Editing a nanobody against a methyltransferase DNA binding domain protein

The target is methylated-DNA-[protein]-cysteine S-methyltransferase DNA binding domain-containing protein.

Target sequence: MVLHTDFAGIKTGTTMYIGSPGTIANYISRIPMGEVRSIERMRNELARKNEAQATCPVTTAIYLKVVAEVALSDLAEGKSSAQVVPFWRVIEPNSKIAKKLSCDSQVIEHYRLLERADPA

Starting nanobody, numbered sequentially rather than by an antibody scheme: ELQLVESGGGLVQAGGSLTVSCAASGRSIVNYDMGWSRQAPGKERELVAVITKGGRPKYADTVKGRFTISRDNAKNTLYLQMNSLKPEDTAMYYCAAYNLSPTPRVYWGQGTQVTVSG

Predicted complex (target, then binder):
């Protein structure tokens, strides 16, 4: 897709990848335990993988929220943190998107801390 | 419903030690991951230590090597042993219980004040 007007800070003439919740879920699921990725890094890597110059920031945020809410539902049904999409590896504890989730934002900080390696 | 009450805060000299406790009531803590967070005036609440329901502890970098979290499920109590205290550790310390089923939520206590002088 090629933008014909500036949108969300993305300039006219930019090729843009518009993914899916599944694309976001697959990306997040490949982040190793104990590592985190910024939303910007995720967006850039998805654009590069799909031979585009950018991803849509608006749809990326919407899909990321969907992925996180599905994972939260799975946790509530009794799945372990190893069995769900590990959204805490991308969503920051104090971010706007974290505040919109159906959980206390401290849940993200909790999972991030649990995944950190102990010092030797 | 789970209720958490912290105690053991107070004034301590830099380099000193202090233990804060969190007594739980209404439900057993056996099925909860537990944690301690702290909040200094004008700052956001900071998670400093967690301990899983299975007893595995994890610590923030700012407190590693100085703080020890532990739980006694039989007494329904969570502890934080704080050693080598610094003025930067001055904060209100909050006990937390993480309930992830049926909905992800955090149960909070009212806090206990720890003040490190010197």
């Amino acid at each position: 897709m090629v933008l014909h007007t500036d949108f969300a800070g993305i300039k006219t003439g930019t090729t843009m990848y518009i993914g899916s919740p599944g694309t976001i879920a697959n990306y997040i699921s490949r982040i190793p335990m104990g590592e985190v990725r910024s939303i910007e890094r995720m967006r850039n890597e998805l654009a590069r993988k799909n031979e585009a110059q950018a991803t849509c920031p608006v749809t990326t945020a919407i899909y990321l929220k969907v992925v996180a809410e599905v994972a939260l539902s799975d946790l509530a049904e009794g799945k372990s943190s190893a069995q769900v999409v590990p959204f805490w590896r991308v969503i920051e504890p104090n971010s706007k998107i974290a505040k919109k989730l159906s959980c206390d934002s401290q849940v993200i900080e909790h999972y991030r801390l649990l995944e950190r390696a102990d010092p030797a | 419903e789970l209720q958490l009450v912290e105690s053991g805060g107070g004034l301590v000299q830099a380099g000193g030690s202090l233990t804060v406790s969190c007594a739980a009531s209404g439900r057993s803590i056996v099925n909860y991951d537990m944690g301690w967070s702290r909040q200094a005036p004008g700052k956001e609440r900071e998670l400093v230590a967690v301990i899983t329901k299975g007893g595995r502890p994890k610590y923030a970098d700012t407190v590693k090597g100085r703080f020890t979290i532990s739980r006694d499920n039989a007494k329904n109590t969570l502890y934080l042993q704080m050693n080598s205290l610094k003025p930067e550790d001055t904060a209100m310390y909050y006990c937390a219980a993480y309930n992830l089923s049926p909905t992800p939520r955090v149960y909070w206590g009212q806090g206990t004040q720890v003040t490190v002088s010197g």

All structures here are computed rather than measured, so every effect on binding is a prediction.

We begin with Y98->F/S101->R in the binder's CDR3. Y98 rests against target H110, while S101 touches target A76 and hydrogen-bonds to its backbone. Computed binding goes up, and this becomes the working design. F98 reaches both Q106 and H110 on the target, R101 meets A76 without the hydrogen bond, and binder S37 and R45 gain hydrogen bonds to Q106. Removing the tyrosine hydroxyl may let Q106 settle against the framework, though either edit could be responsible.

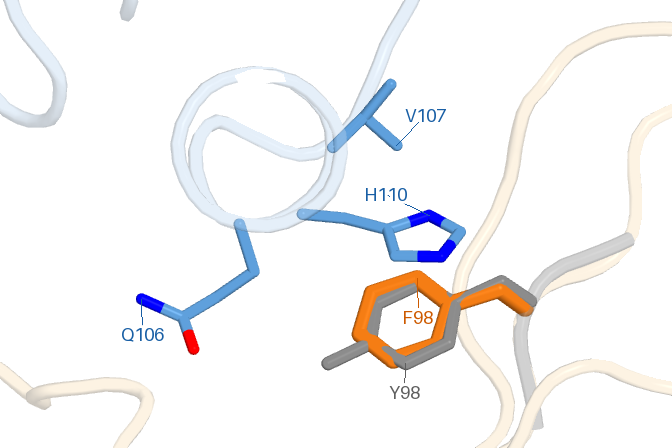
Y98->F beside target Q106, V107 and H110, with the old side chain gray, the new one orange and the target blue. Dashes in these pictures mark polar contacts in a single prediction; some don't hold up in repeat predictions, and the text doesn't count them.

Next comes R56->N/F98->Q. R56, in CDR2, forms a salt bridge with target D118, and F98 lies against target Q106 and H110. The calculation disfavors the pair. N56 has no lasting partner, Q98 touches target V107 and H110, and the framework's hydrogen bonds to Q106 disappear. Losing the charge and losing the ring are both plausible costs.

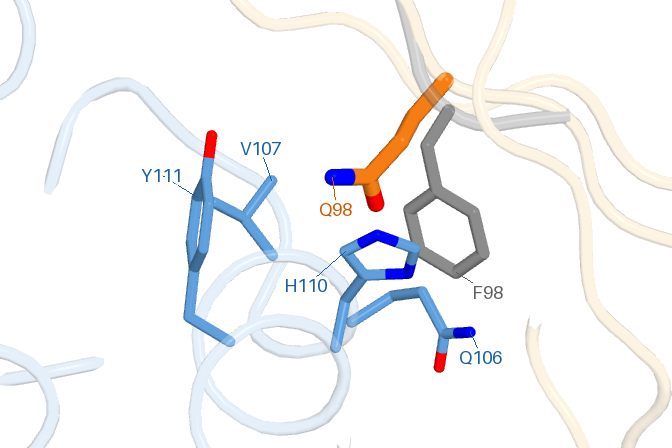
F98->Q with target Q106, V107, H110 and Y111.

Now consider L100->I/R101->F/V106->S, all in CDR3. L100 grazes target L75, A76 and Y111, R101 touches A76, and V106 leans on target D104. The set is predicted to be tolerated, with no clear gain, so it is not kept. I100 and F101 make only faint contact. S106 hydrogen-bonds to D104 while binder W108 stops doing so, which may be an even trade.

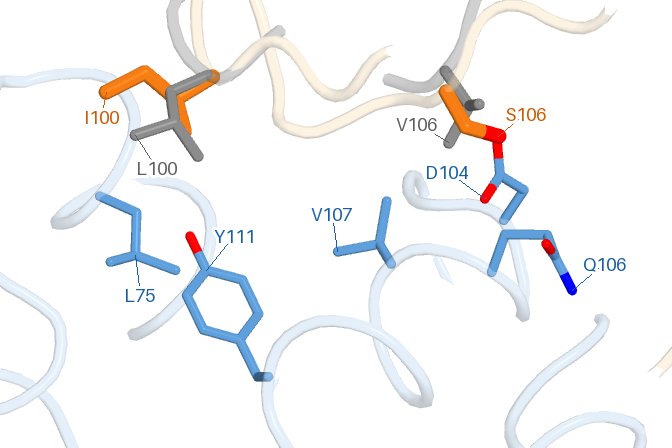
V106->S and L100->I with target L75, D104, Q106, V107 and Y111.

In Y59->W/F98->S/L100->Y, the ring against target Q106 and H110 is removed. Two lightly engaged residues also grow: Y59 near target L113 and R116, and L100 near target L75, A76 and Y111. Computed binding goes down sharply. The candidate cannot be placed reliably on the target, so the missing ring is a suspect we cannot check.

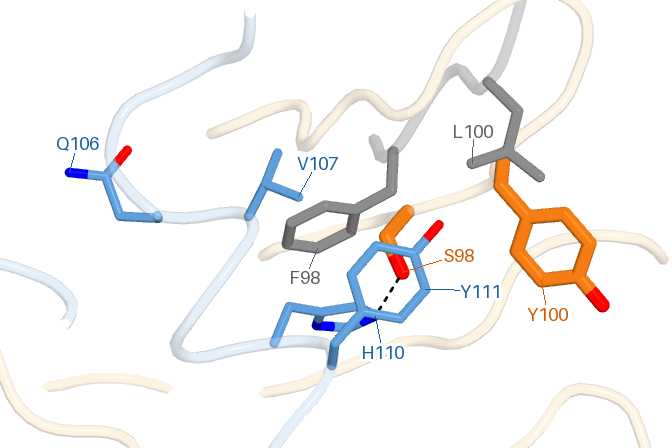
L100->Y and F98->S with target Q106, V107, H110 and Y111.

Take L100->F/T103->F/P104->E. L100 skims target L75, A76 and Y111, T103 skims target A76 and S102, and P104 sits on target L72, L75 and V107. This combination is predicted to be damaging. F100 packs more fully than leucine, but F103 finds no stable contact and E104 retains only L72. Putting a carboxylate on that hydrophobic patch may cost more than the added packing returns.

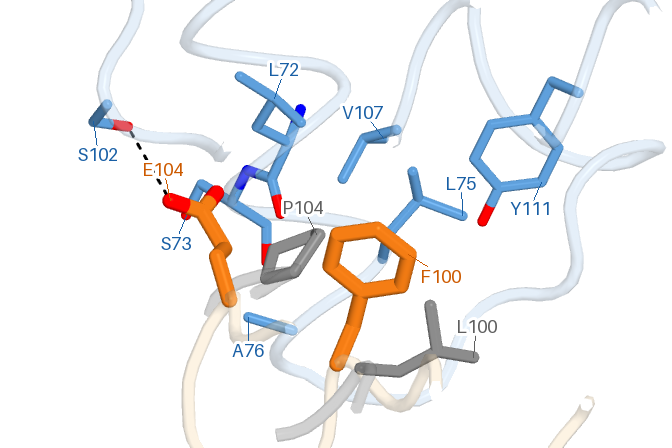
P104->E and L100->F with target L72, L75, A76, V107 and Y111.

With K58->E/R101->S/T103->K, charges move. K58, in CDR2, lies across target L113 and L114, hydrogen-bonds to the backbone of target R116 and forms a salt bridge with target D118. R101 touches target A76, and T103 lies near it. Computed binding goes down. S101 recovers its hydrogen bond to A76, and K103 has no firm partner. E58 keeps the leucine contacts but loses both polar links, a likely cost of placing an acid near D118.

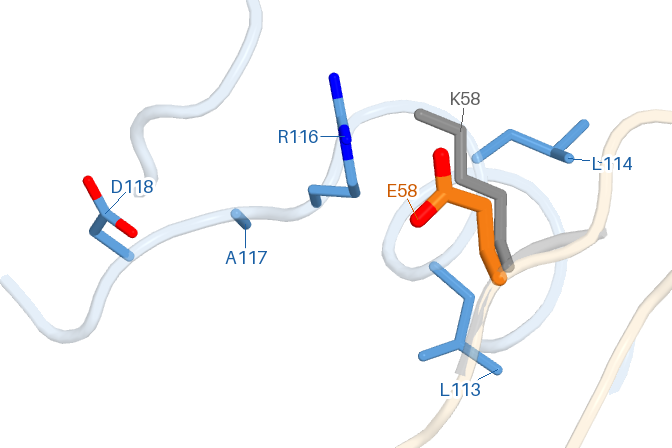
K58->E with target L113, L114, R116 and D118.

The candidate V50->H/P57->N/R105->L replaces a CDR2 valine tucked against target H110 and L113, plus residues that brush target D118 and V107, respectively. It is strongly disfavored by the calculation, and no dependable bound arrangement emerges. Histidine may be too large or polar for the valine's space, but there are no contacts to confirm that.

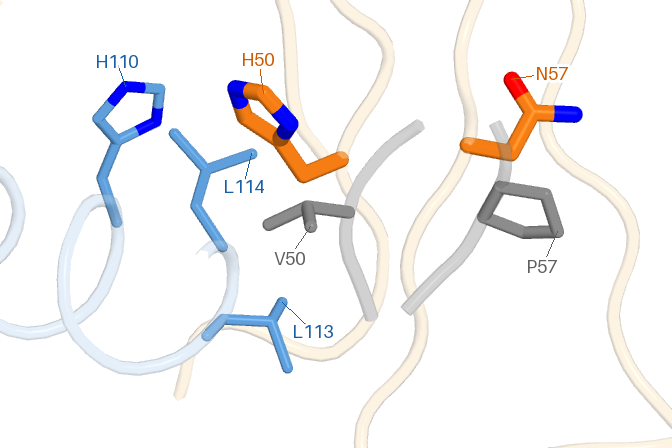
V50->H and P57->N with target H110, L113 and L114.

Back in CDR3, we have L100->I/P102->E/T103->G. All three old residues lightly touch target A76, with L100 also near target L75 and Y111, and T103 near target S102. The edits are predicted to be advantageous and join the working design. I100 now sits against L75, and binder P104 gains contact with target C103. Neither E102 nor G103 holds the target, so any contribution from them may come through loop shape.

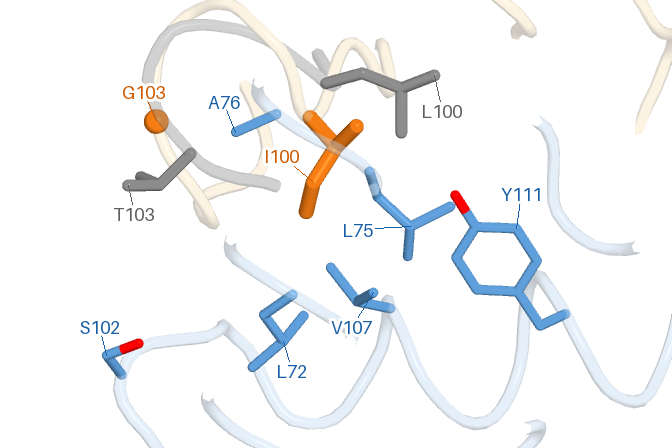
L100->I and T103->G with target L75, A76, S102, V107 and Y111.

From there we turn to D33->S/I100->V/R101->E. D33, in CDR1, touches and hydrogen-bonds to target H110, I100 contacts target L75, and R101 grazes target L75, A76 and G78. Computed binding goes down a long way. V100 and E101 keep similar contacts, but S33 meets H110 without a hydrogen bond, and framework bonds to target Q106 and E109 vanish. The histidine may need its aspartate partner, although the charge reversal at 101 could also matter.

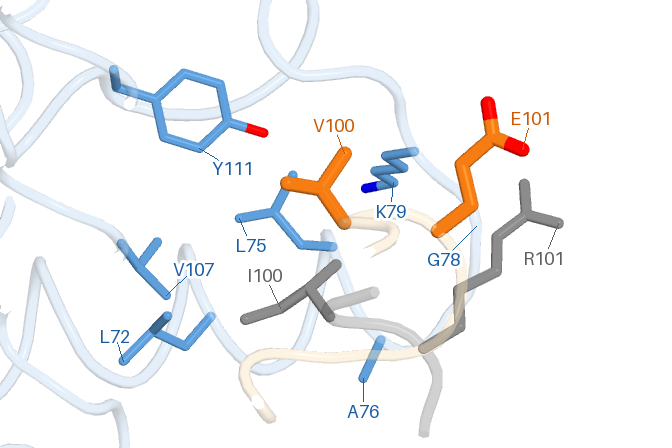
I100->V and R101->E with target L75, A76, G78, K79 and Y111.

What about D33->I/Y59->H/R101->I? D33 bonds to target H110, Y59 brushes target L113 and R116, and R101 hovers by target L75, A76 and G78. The prediction is that these edits are damaging. I33 shifts to target L114, I101 rests on G78, and H59 stays marginal. Isoleucine's side chain cannot hydrogen-bond, and the new packing apparently fails to repay the bonds lost at target H110 and Q106.

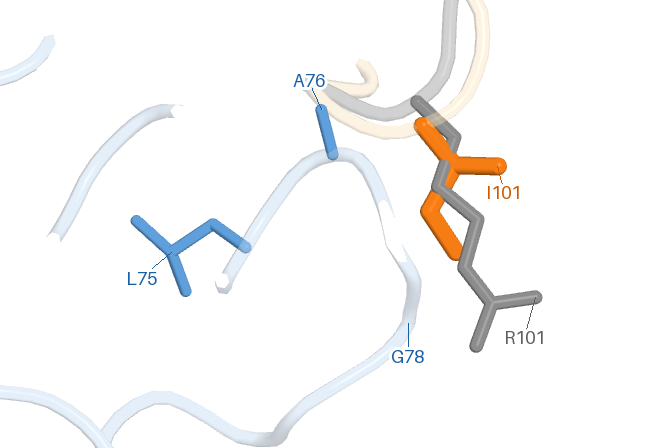
R101->I with target L75, A76 and G78.

In K53->S/N99->G/P104->G, only P104 starts with consistent contacts, touching target C103 and sharing a backbone hydrogen bond with target D104. The calculation favors this candidate, which becomes the working design. G104 keeps the backbone bond without the C103 contact, and binder R101 settles against target G78. The contacts do not clearly explain the gain, though the glycines may let CDR3 adopt a less strained shape.

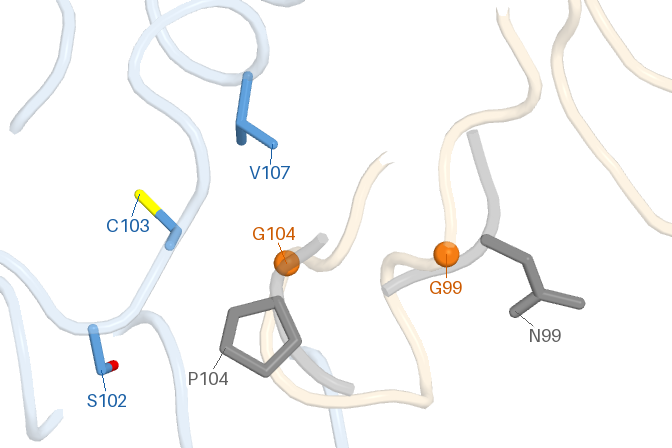
P104->G and N99->G with target S102, C103 and V107.

Next is R56->F/I100->F. At this stage R56 only grazes target L114, while I100 nestles among target L75, V107 and Y111. Computed binding goes down. F56 finds no lasting partner, F100 exchanges L75 for target H110, and binder R101 leaves target G78. The larger ring at 100 may displace the loop, or the arginine's charge may be missed.

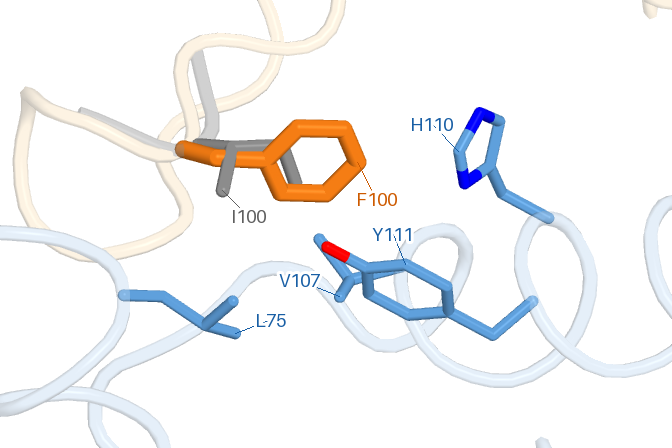
I100->F with target L75, V107, H110 and Y111.

The pair K58->Y/F98->Q changes the lysine spanning target L113, L114, R116 and D118, and the ring on target Q106 and H110. It is predicted to be severely damaging. The modeled placement is too uncertain to read, perhaps because separate anchors are removed together.

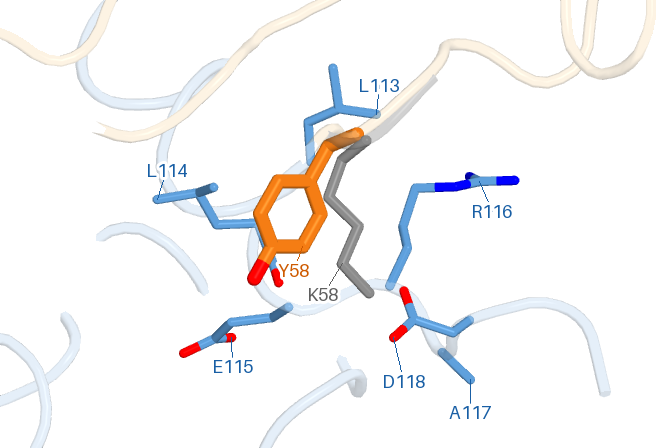
K58->Y, overlaid on the working design's pose, with target L113, L114, R116 and D118.

Consider P57->K/F98->Q/R101->V. P57 lies at the edge of target D118, F98 covers target Q106 and H110, and R101 touches target G78. The calculation strongly disfavors the set and gives no trustworthy complex. Every candidate with Q98 has fallen behind, which suggests the ring matters, although that edit never appears alone.

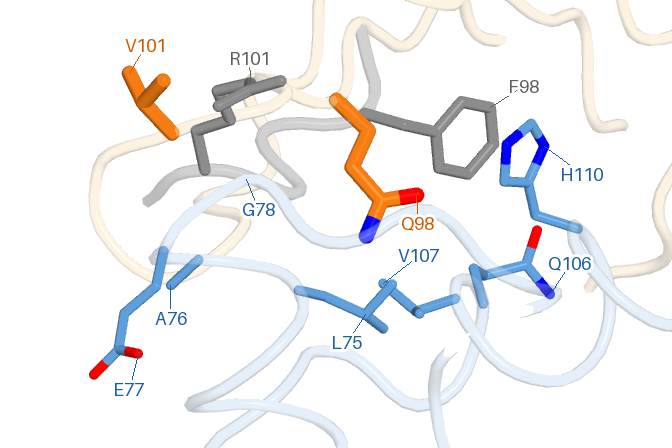
F98->Q and R101->V, overlaid on the working design's pose, with target A76, G78, Q106 and H110.

Both edits in T52->F/K58->T fall in CDR2. T52 just reaches target L114, and K58 holds its network from target L113 to D118. Computed binding goes down steeply. F52 presses on L114, while T58 touches L113 and bonds to its backbone. The short, neutral threonine gives up R116 and D118, which probably outweighs the new contacts.

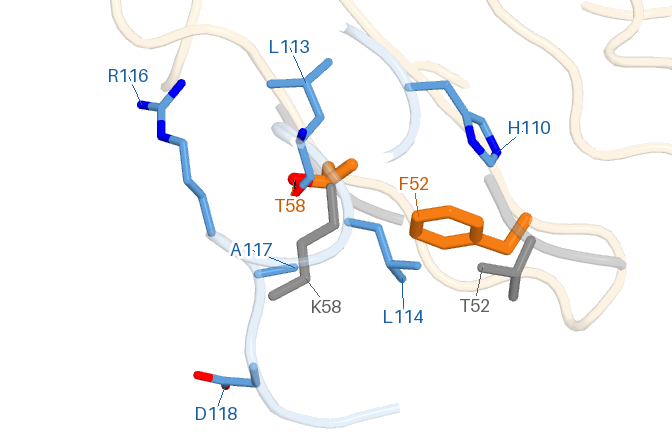
K58->T and T52->F with target H110, L113, L114, R116 and D118.

For V30->R/P57->T/R105->V, the only starting contact is a faint one between P57 and target D118. Computed binding is essentially unchanged, and the working design stays. None of the new residues engages the target steadily. Nearby gains, including a hydrogen bond from binder R56 to the backbone of target L114, seem to add little.

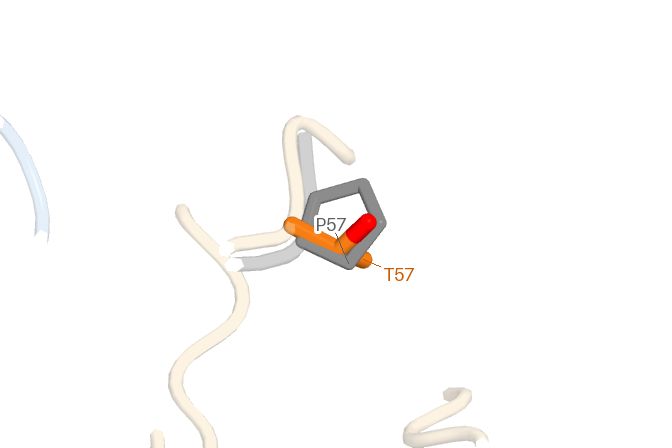
P57->T, with no target residue close enough to be drawn.

Now take K58->R/G104->R/V106->F. K58 spans target L113 to D118, G104 bonds to the backbone of target D104, and V106 rests on that same aspartate. The candidate is heavily disfavored by the calculation. Yet R58 keeps the D118 salt bridge, R104 adds one to target E69, and F106 packs broadly. The backbone bond at 104 is gone, however, and binder F98 loses target Q106 while I100 loses target L75 and V107. The added bulk may push CDR3 out of its seat.

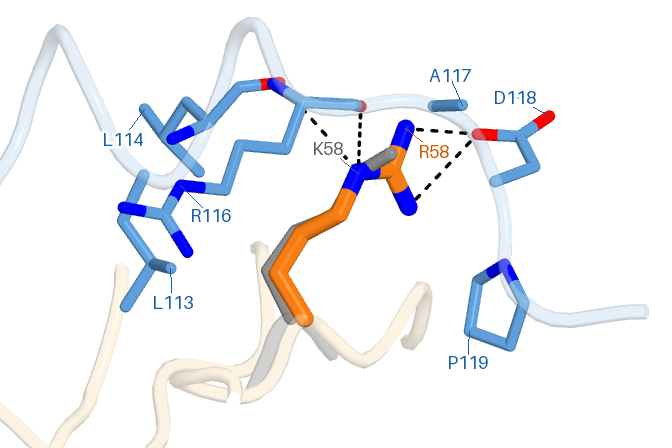
K58->R with target L113, L114, R116 and D118.

With P57->A/R101->L, we replace a proline that brushes target D118 and an arginine resting on target G78. The pair is predicted to be tolerated but brings no clear improvement, and is not carried forward. A57 makes no lasting contact and L101 moves onto target A76, apparently swapping one peripheral contact for another.

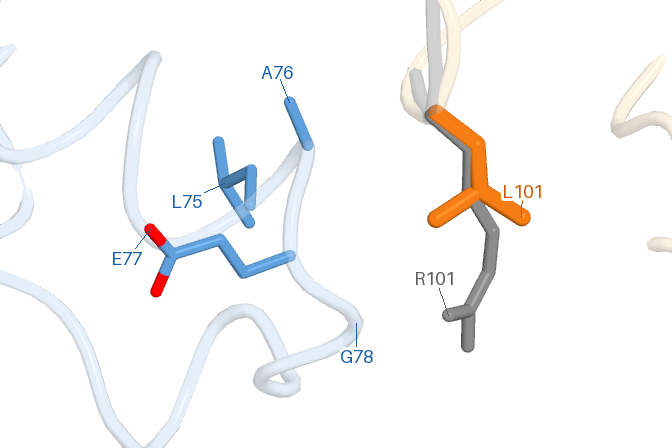
R101->L with target L75, A76, E77 and G78.

The best design overall carries K53->S/Y98->F/N99->G/L100->I/S101->R/P102->E/T103->G/P104->G. Its computed binding is far above that of the start, and its interface is predicted with confidence.

Final sequence: ELQLVESGGGLVQAGGSLTVSCAASGRSIVNYDMGWSRQAPGKERELVAVITSGGRPKYADTVKGRFTISRDNAKNTLYLQMNSLKPEDTAMYYCAAFGIREGGRVYWGQGTQVTVSG

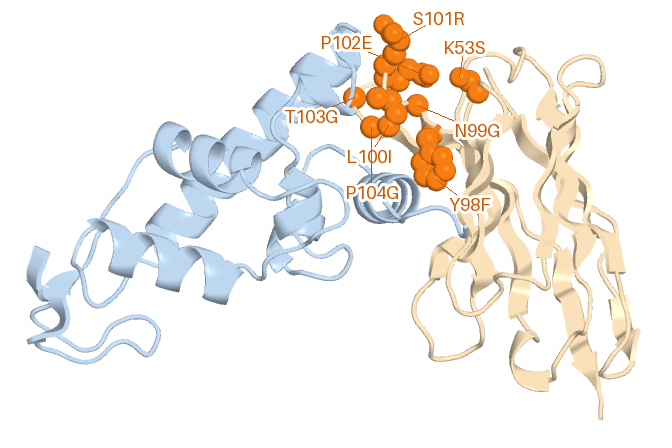
The whole final complex, with the target pale blue, the binder pale orange and side chains that differ from the start as orange spheres.

So what does this target want? The edits always come in groups, so each preference is an inference. Along the target helix from Q106 to L114, the predictions favor phenylalanine at binder position 98, aspartate at 33 to hydrogen-bond with target H110, and isoleucine at 100 among target L75, V107 and Y111. Binder L47 and V50 cover target L113, and binder S37 and W108 hold target Q106. Beyond the helix, the predictions favor lysine at 58, whose aliphatic stem lies on the leucines while its charged tip reaches target R116's backbone and D118. Binder D61 adds a salt bridge to R116.

In CDR3, the predictions favor glycines at 99, 103 and 104, with the backbone bond to target D104 preserved, and they allow some variety at 101, 105 and 106. They disfavor candidates that replace binder D33 or K58, put glutamine or serine at 98, an aromatic ring at 100, or a charged side chain at 104. Extra contacts bring no predicted benefit here when they come at the expense of these anchors.